# Fitting a nanobody to an actinomycete carrier protein

One isoleucine, on a helix of a carrier domain-containing protein from Actinomycetes, meets every binding loop of the nanobody studied here.

Target sequence: MQTQTDVLAEIGELIREVLDGYDPDAVPITRETSFQQDLAFESIDIVVLGTRLTERYGPVVNFPAFLSTLTIQEIIALRVGDLVDYVSAALCRS

Starting nanobody: ELQLVESGGGLVQAGGSLTVSCAASGDTSGIIVMGWSRQAPGKERELVAEIHSDGSTKYADTVKGRFTISRDNAKNTLYLQMNSLKPEDTAMYYCAAFRFSLRPEDSVHWGQGTQVTVSG

The two are predicted to dock like this:
Amino acid sequence: MQTQTDVLAEIGELIREVLDGYDPDAVPITRETSFQQDLAFESIDIVVLGTRLTERYGPVVNFPAFLSTLTIQEIIALRVGDLVDYVSAALCRS
Amino acid sequence: ELQLVESGGGLVQAGGSLTVSCAASGDTSGIIVMGWSRQAPGKERELVAEIHSDGSTKYADTVKGRFTISRDNAKNTLYLQMNSLKPEDTAMYYCAAFRFSLRPEDSVHWGQGTQVTVSG
């Protein structure tokens, strides 16, 4: 079972890989980083990130399923820390 | 470009039923949530119901048990079946669709709305 700090670092690496062509001098990826406002994720990036998360952490981590629990407003406000919390909780219960 | 067009609104007596529809056309790729919101005069727009691409649904407490959201993926059409209508349900009903976009302001698309008026 990984710590939340380790999970944040790993998710940050996955996000940077998904955003190939993302400015390498861009805003650091922290718990407060917004998927919409800071990372400008597109629909394809969500799919790729979801695949990478399942490859890294196993099928207990399902990003599309996580998003399906949220309203539009919650998705708009989604931060990397929310994903870290979801992944950490899923790994602790698996 | 994604376009959302609502239809089916109208005048209905309290206790009655009405179904509103939202036809999605153009670029519908990447939509992960569709839903209905409503705005009564002088009030803020409020969430009514949402349906996700996996079929899961959410409802505002004020409509739970009376309204049913559904989607026909073959027709790219969203529905809201409204039963046991109350005068408090009177509002402009808006269809919304969400997908991630490079520009955050482009991630939510809204229709023009369809008026539902409940008398009695």
């Amino acid at each position: 079972m990984q710590t939340q700090t380790d999970v944040l670092a790993e998710i940050g690496e996955l996000i940077r890989e998904v955003l190939d062509g993302y400015d390498p001098d861009a805003v650091p990826i922290t718990r407060e980083t917004s998927f919409q406002q800071d990372l400008a994720f597109e629909s394809i990036d969500i799919v790729v990130l979801g695949t990478r998360l399942t490859e890294r952490y196993g099928p207990v981590v399902n990003f599309p399923a996580f998003l399906s629990t949220l309203t539009i407003q919650e998705i708009i406000a989604l931060r990397v820390g929310d994903l870290v919390d979801y992944v950490s909780a899923a790994l602790c219960r698996s | 470009e994604l376009q959302l067009v609502e239809s089916g609104g109208g005048l209905v007596q309290a206790g009655g039923s009405l179904t509103v529809s939202c036809a999605a056309s153009g670029d519908t790729s990447g939509i992960i949530v569709m839903g209905w919101s409503r705005q009564a005069p002088g009030k803020e727009r409020e969430l009514v119901a949402e349906i996700h691409s996996d079929g899961s649904t959410k409802y505002a407490d004020t409509v739970k048990g009376r309204f049913t959201i559904s989607r026909d993926n073959a027709k790219n059409t969203l529905y809201l079946q409204m039963n046991s209508l109350k005068p408090e349900d009177t509002a402009m009903y808006y269809c919304a669709a969400f997908r991630f976009s490079l520009r955050p302001e482009d991630s939510v698309h809204w229709g023009q709305g369809t008026q539902v008026t409940v008398s009695g």

That residue is the target's Ile72. Numbering is sequential along each chain and follows no antibody scheme. All structures and binding effects here are computed, not measured. Each mutant edits the nanobody, starting from the best design so far, and is compared with that design. Edits carry forward only when the mutant ranks higher.

## Mutant 1

What happens with Glu50→Asp and Ser56→Leu in CDR2?

The mutant is predicted to bind worse. Glu50 and Ser56 hydrogen-bond to the target backbone at Ile72 and Ser68, respectively. The new arrangement is uncertain, but aspartate may fall short, and leucine's side chain cannot hydrogen-bond.

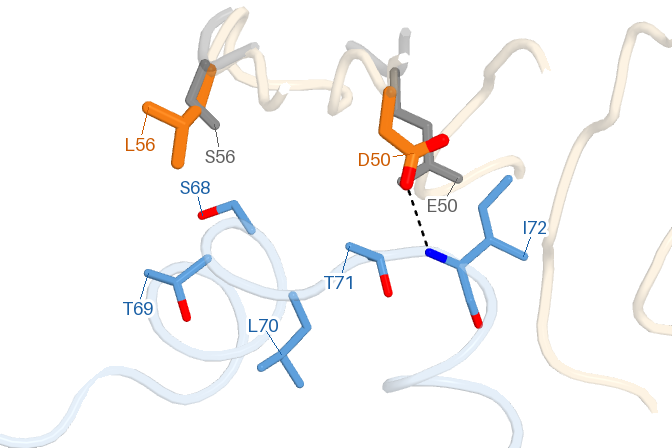
Glu50→Asp and Ser56→Leu beside target Ser68 through Ile72, with old side chains gray, new ones orange and target residues blue. In every panel, a dashed line is a polar contact in that particular model; only those that persist from model to model count as bonds in the text.

## Mutant 2

How does CDR3 take Phe100→Tyr with Ser101→Asn?

The calculation strongly disfavors the pair. Phe100 nestles among target Gln36, Phe41, Glu42, Ile46 and Ile75, while Ser101 only grazes the surface. No reliable complex emerges, though tyrosine's hydroxyl may be costly to bury in such greasy surroundings.

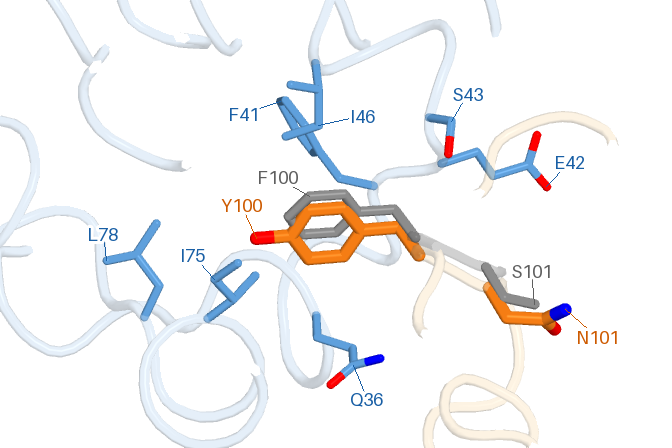
Phe100→Tyr and Ser101→Asn near target Phe41, Ile46 and Ile75.

## Mutant 3

What if Glu50→Asp comes with Phe98→Trp?

This mutant ranks far lower. Phe98, in CDR3, lies against target Ile72, Ile75 and Ile76. Tryptophan might crowd them while aspartate loses Glu50's hydrogen bond, but the model is too uncertain to confirm either.

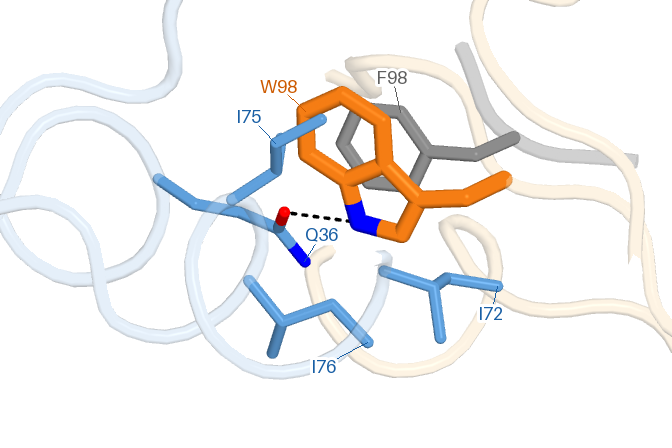
Phe98→Trp beside target Ile72, Ile75 and Ile76.

## Mutant 4

What do His52→Arg and Ser107→Arg do?

They are predicted to destabilize the complex greatly. His52 in CDR2 hydrogen-bonds to the backbone of target Ser68 and Leu70, and Ser107 in CDR3 to target Gln36. Long, charged arginines probably suit these close contacts poorly, although their placement is unresolved.

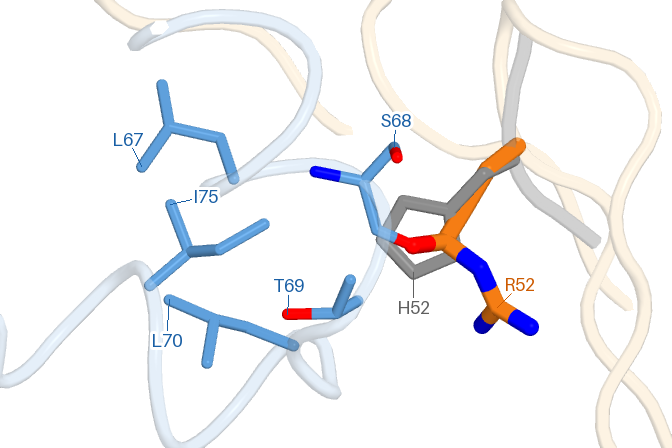
His52→Arg near target Ser68 and Leu70.

## Mutant 5

How does Val33→Trp fare in CDR1?

Predicted binding is much worse. Val33 rests on target Ile72. The mutant cannot be positioned reliably, but a bulky indole plausibly overfills the space that valine occupies.

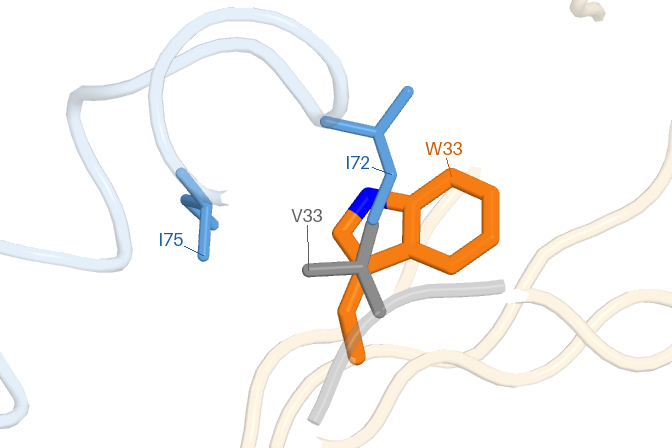
Val33→Trp beside target Ile72 and Ile75.

## Mutant 6

What follows from Gly30→Asn, also in CDR1?

The edit is disfavored by the calculation. Gly30's backbone hydrogen-bonds to target Ser43. Asparagine's contacts are unclear, but adding a side chain may hinder that approach or restrict the loop's shape.

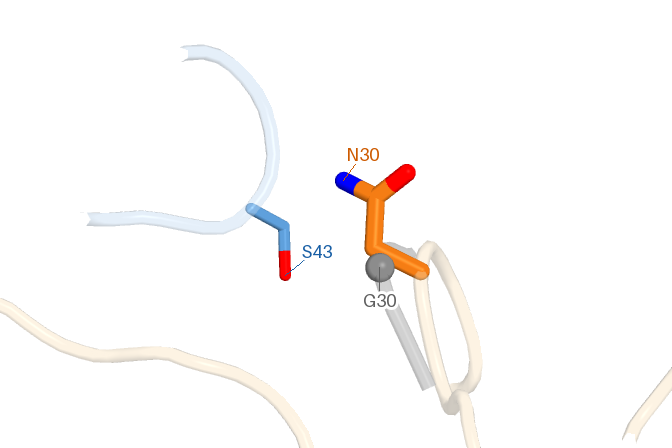
Gly30→Asn near target Ser43.

## Mutant 7

Where do Ile32→Leu and His52→Tyr leave the design?

It ranks far lower. Ile32 in CDR1 only brushes target Ile75, whereas His52 bonds to the target backbone. Tyrosine may not reproduce histidine's bonding geometry, but there is no dependable structure, and either edit could contribute.

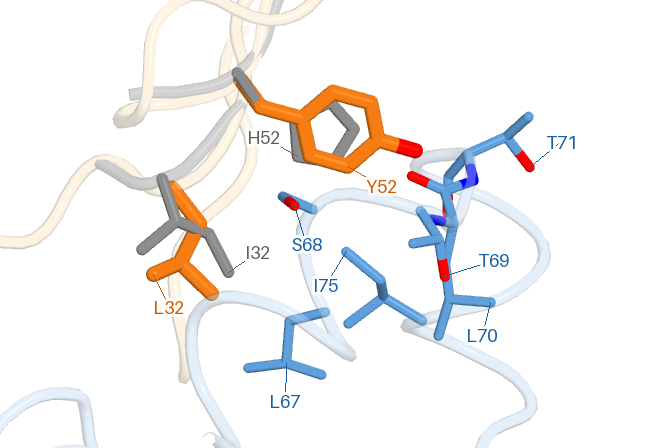
His52→Tyr and Ile32→Leu, overlaid on the earlier design's pose, near target Leu67, Ser68, Leu70 and Ile75.

## Mutant 8

What about Phe100→Met with Ser107→Ala?

The pair is predicted to bind much worse. Methionine lacks the flat ring that meets target Phe41 and Ile46, and alanine lacks the hydroxyl that bonds to target Gln36. Both losses may matter, though the new contacts remain unknown.

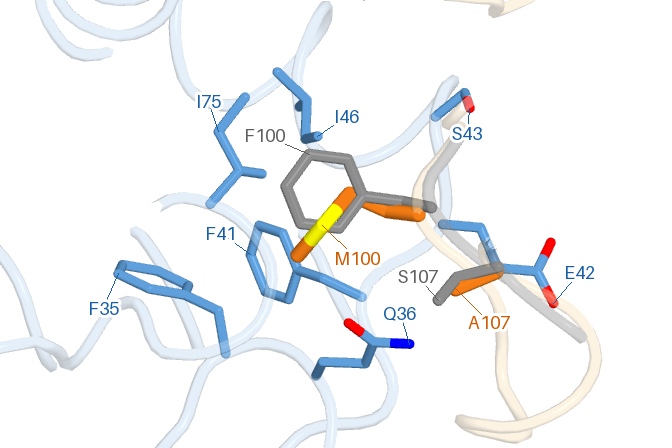
Phe100→Met and Ser107→Ala near target Gln36, Phe41 and Ile46.

## Mutant 9

How do His52→Asn and Glu105→Ser work out?

The mutant ranks lower. Glu105 in CDR3 has no lasting contact with the target, so suspicion falls on losing His52's hydrogen bonds. Asparagine might replace them only partly, an inference with no trustworthy structure to check it.

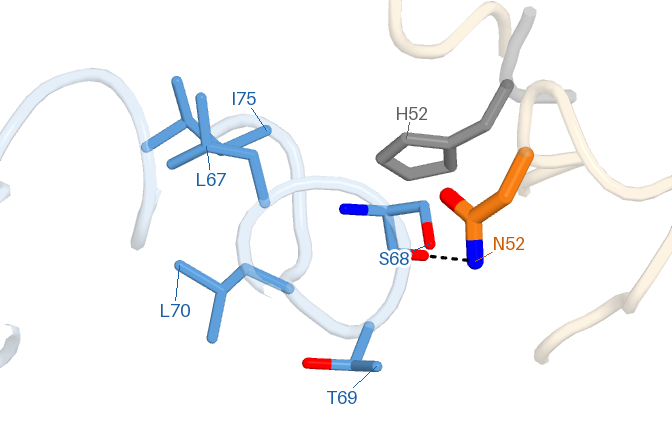
His52→Asn beside target Ser68 and Leu70.

## Mutant 10

What comes of Phe100→Val and Leu102→Ile?

A large destabilization of the complex is predicted. Leu102 in CDR3 leans on target Glu42, which Phe100 also touches. The mutant's fit is undetermined, but valine is probably too small to fill the ring's space.

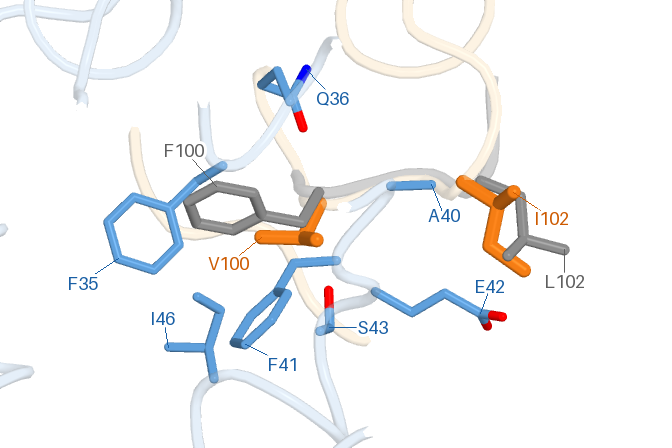
Phe100→Val and Leu102→Ile, overlaid on the earlier design's pose, near target Phe41, Glu42 and Ile46.

## Mutant 11

What does Gly30→His do?

The calculation disfavors it heavily. As with asparagine, no clear binding arrangement appears. Both results suggest that the backbone bond to target Ser43 leaves little room for a side chain, especially a larger one.

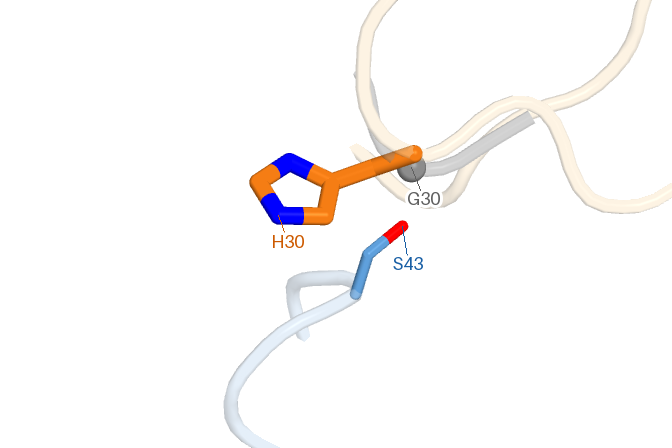
Gly30→His near target Ser43.

## Mutant 12

How does His52→Phe fare alone?

It is predicted to bind far worse. Phenylalanine keeps a ring but lacks the nitrogens that bond to the backbone of target Ser68 and Leu70. Its position is uncertain, yet this isolated edit suggests that a ring alone is insufficient.

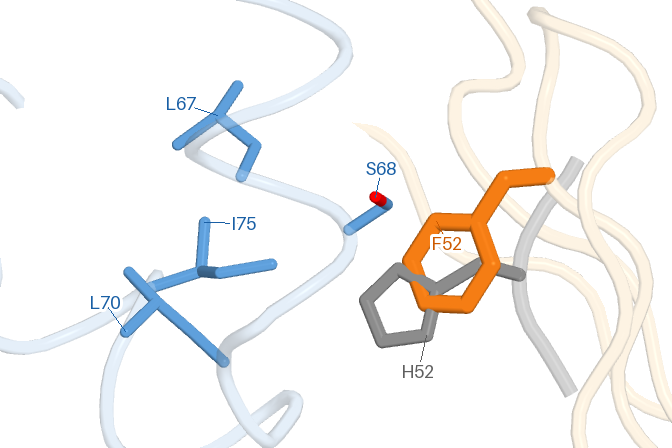
His52→Phe near target Leu67, Ser68 and Leu70.

## Mutant 13

What is the effect of Val33→Gln?

The design ranks much lower. A longer, polar side chain replaces valine against target Ile72. Its contacts cannot be assigned, but taken with tryptophan, it points to a preference for something compact and nonpolar.

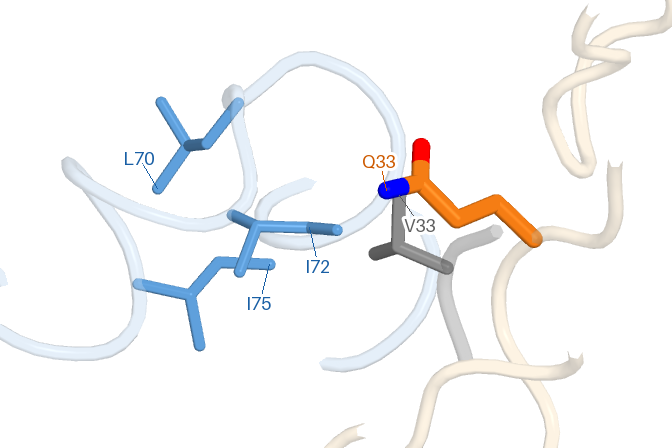
Val33→Gln beside target Leu70, Ile72 and Ile75.

## Mutant 14

What happens with Ile32→Met and Ser56→Gln?

The mutant is predicted to bind better and becomes the best design so far. Where Ile32 skims target Ile75, Met32 settles against target Leu67. Gln56 loses serine's hydrogen bond to target Ser68, keeping only a light touch. Flexible methionine's hydrophobic contact may outweigh that loss, although neither edit is tested alone.

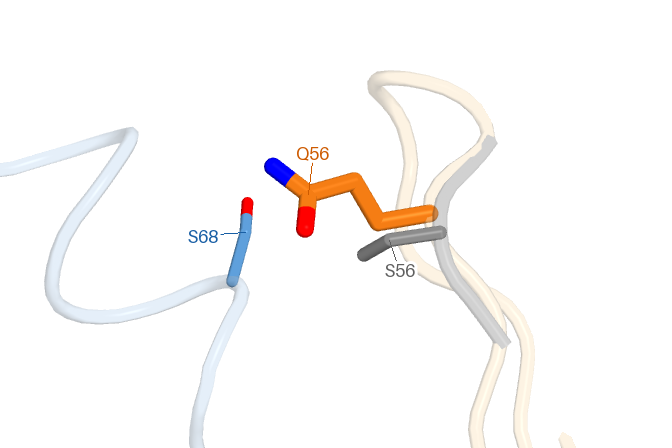
Ser56→Gln beside target Ser68.

## Mutant 15

With Met32 and Gln56 in place, what do Asp54→Glu and Arg99→Tyr do?

They are strongly disfavored by the calculation. Asp54 in CDR2 hydrogen-bonds to target Ser68, while Arg99 in CDR3 scarcely reaches target Gln36 and Ser43. Glutamate may overshoot, or tyrosine may disturb CDR3; the model is too unsettled to say.

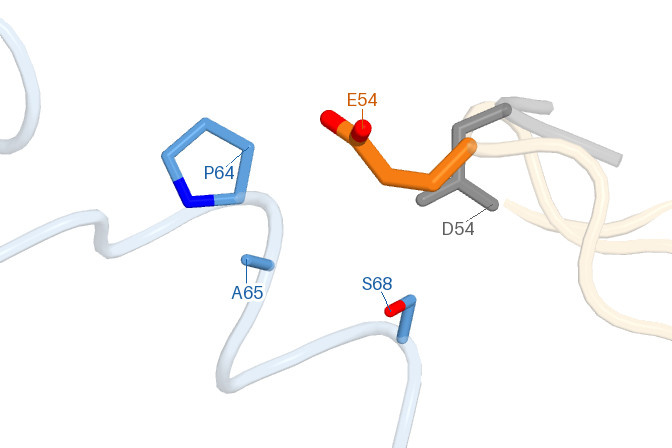
Asp54→Glu near target Pro64, Ala65 and Ser68.

## Mutant 16

What if His52→Asn accompanies Asp54→Asn?

Predicted binding becomes far worse. Both original residues hydrogen-bond to target Ser68, and their replacements cannot be placed with confidence. Losing histidine is a plausible cause, since every mutant lacking it so far ranks lower.

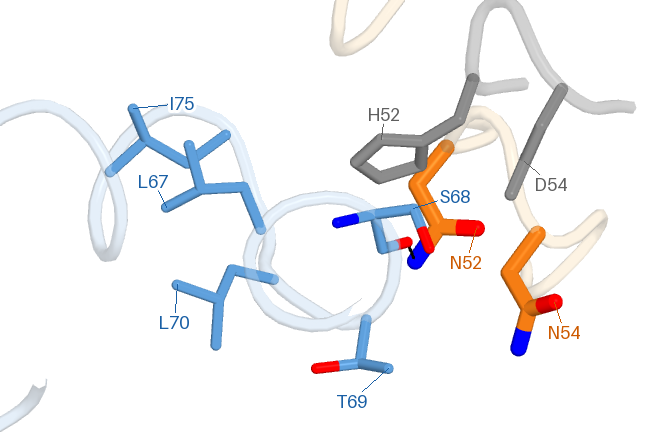
His52→Asn and Asp54→Asn near target Ser68 and Leu70.

## Mutant 17

How does CDR2 respond to Lys58→His?

The edit is predicted to stabilize the complex and is carried forward. Lys58 lies along target Thr69, Leu70 and Thr71, bonding to Thr69's backbone. His58 still touches Thr69 and Leu70 but bonds to the backbone of target Ser68. Its stiffer side chain may restore an interaction given up with Ser56.

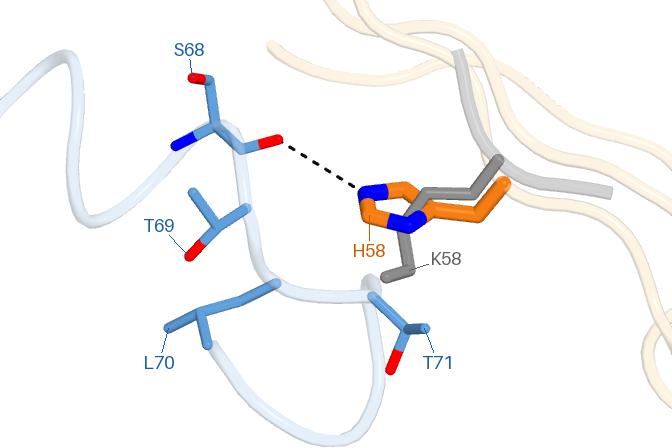
Lys58→His beside target Ser68 through Thr71.

## Mutant 18

Where do Asp54→Asn and Leu102→Arg lead?

The mutant ranks higher, and both edits stay. Asn54 preserves the hydrogen bond to target Ser68. Whereas leucine simply rests on target Glu42, Arg102 forms salt bridges with target Glu42 and Asp45, touches Tyr22 and hydrogen-bonds to Ala40's backbone. Matching this acidic patch probably helps, though the edits are not separated.

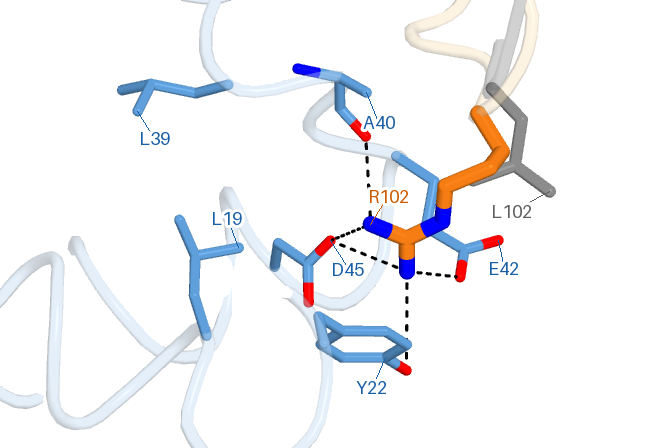
Leu102→Arg near target Tyr22, Ala40, Glu42 and Asp45.

## What this target wants

The best design overall carries Ile32→Met, Asp54→Asn, Ser56→Gln, Lys58→His and Leu102→Arg, and is predicted to bind far better than the start.

Final sequence: ELQLVESGGGLVQAGGSLTVSCAASGDTSGIMVMGWSRQAPGKERELVAEIHSNGQTHYADTVKGRFTISRDNAKNTLYLQMNSLKPEDTAMYYCAAFRFSRRPEDSVHWGQGTQVTVSG

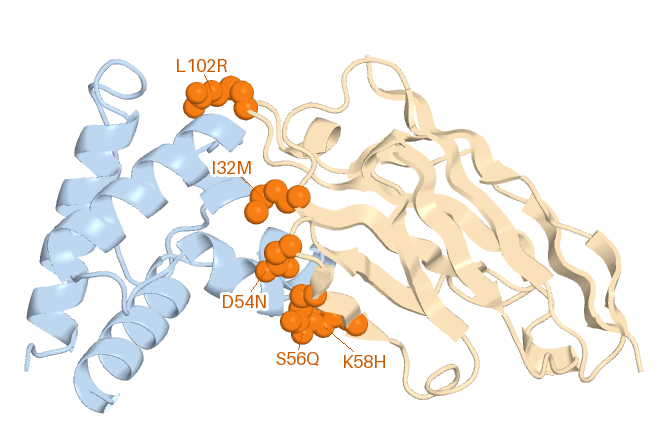
The final complex, with the target pale blue, the binder pale orange and side chains that differ from the start as orange spheres.

The predictions favor a closely fitted hydrophobic center. The binder's compact Val33 and aromatic Phe98 cover target Ile72, while its Phe100 sits among target Phe41, Ile46 and Ile75. A flexible methionine at binder position 32 extends this packing to target Leu67.

Along target Ser68 through Ile72, they favor hydrogen-bonding side chains of suitable reach: the binder's Glu50, His52, Asn54 and His58, mostly addressing the backbone. Elsewhere, binder Ser107 offers a small polar partner to target Gln36, and a long, positive side chain at binder position 102 complements target Glu42 and Asp45.

The calculation disfavors the side chains tried in place of binder Gly30, bulky or polar replacements for Val33, and every mutant that replaces Glu50, His52 or Phe100, although most of those carry a second edit.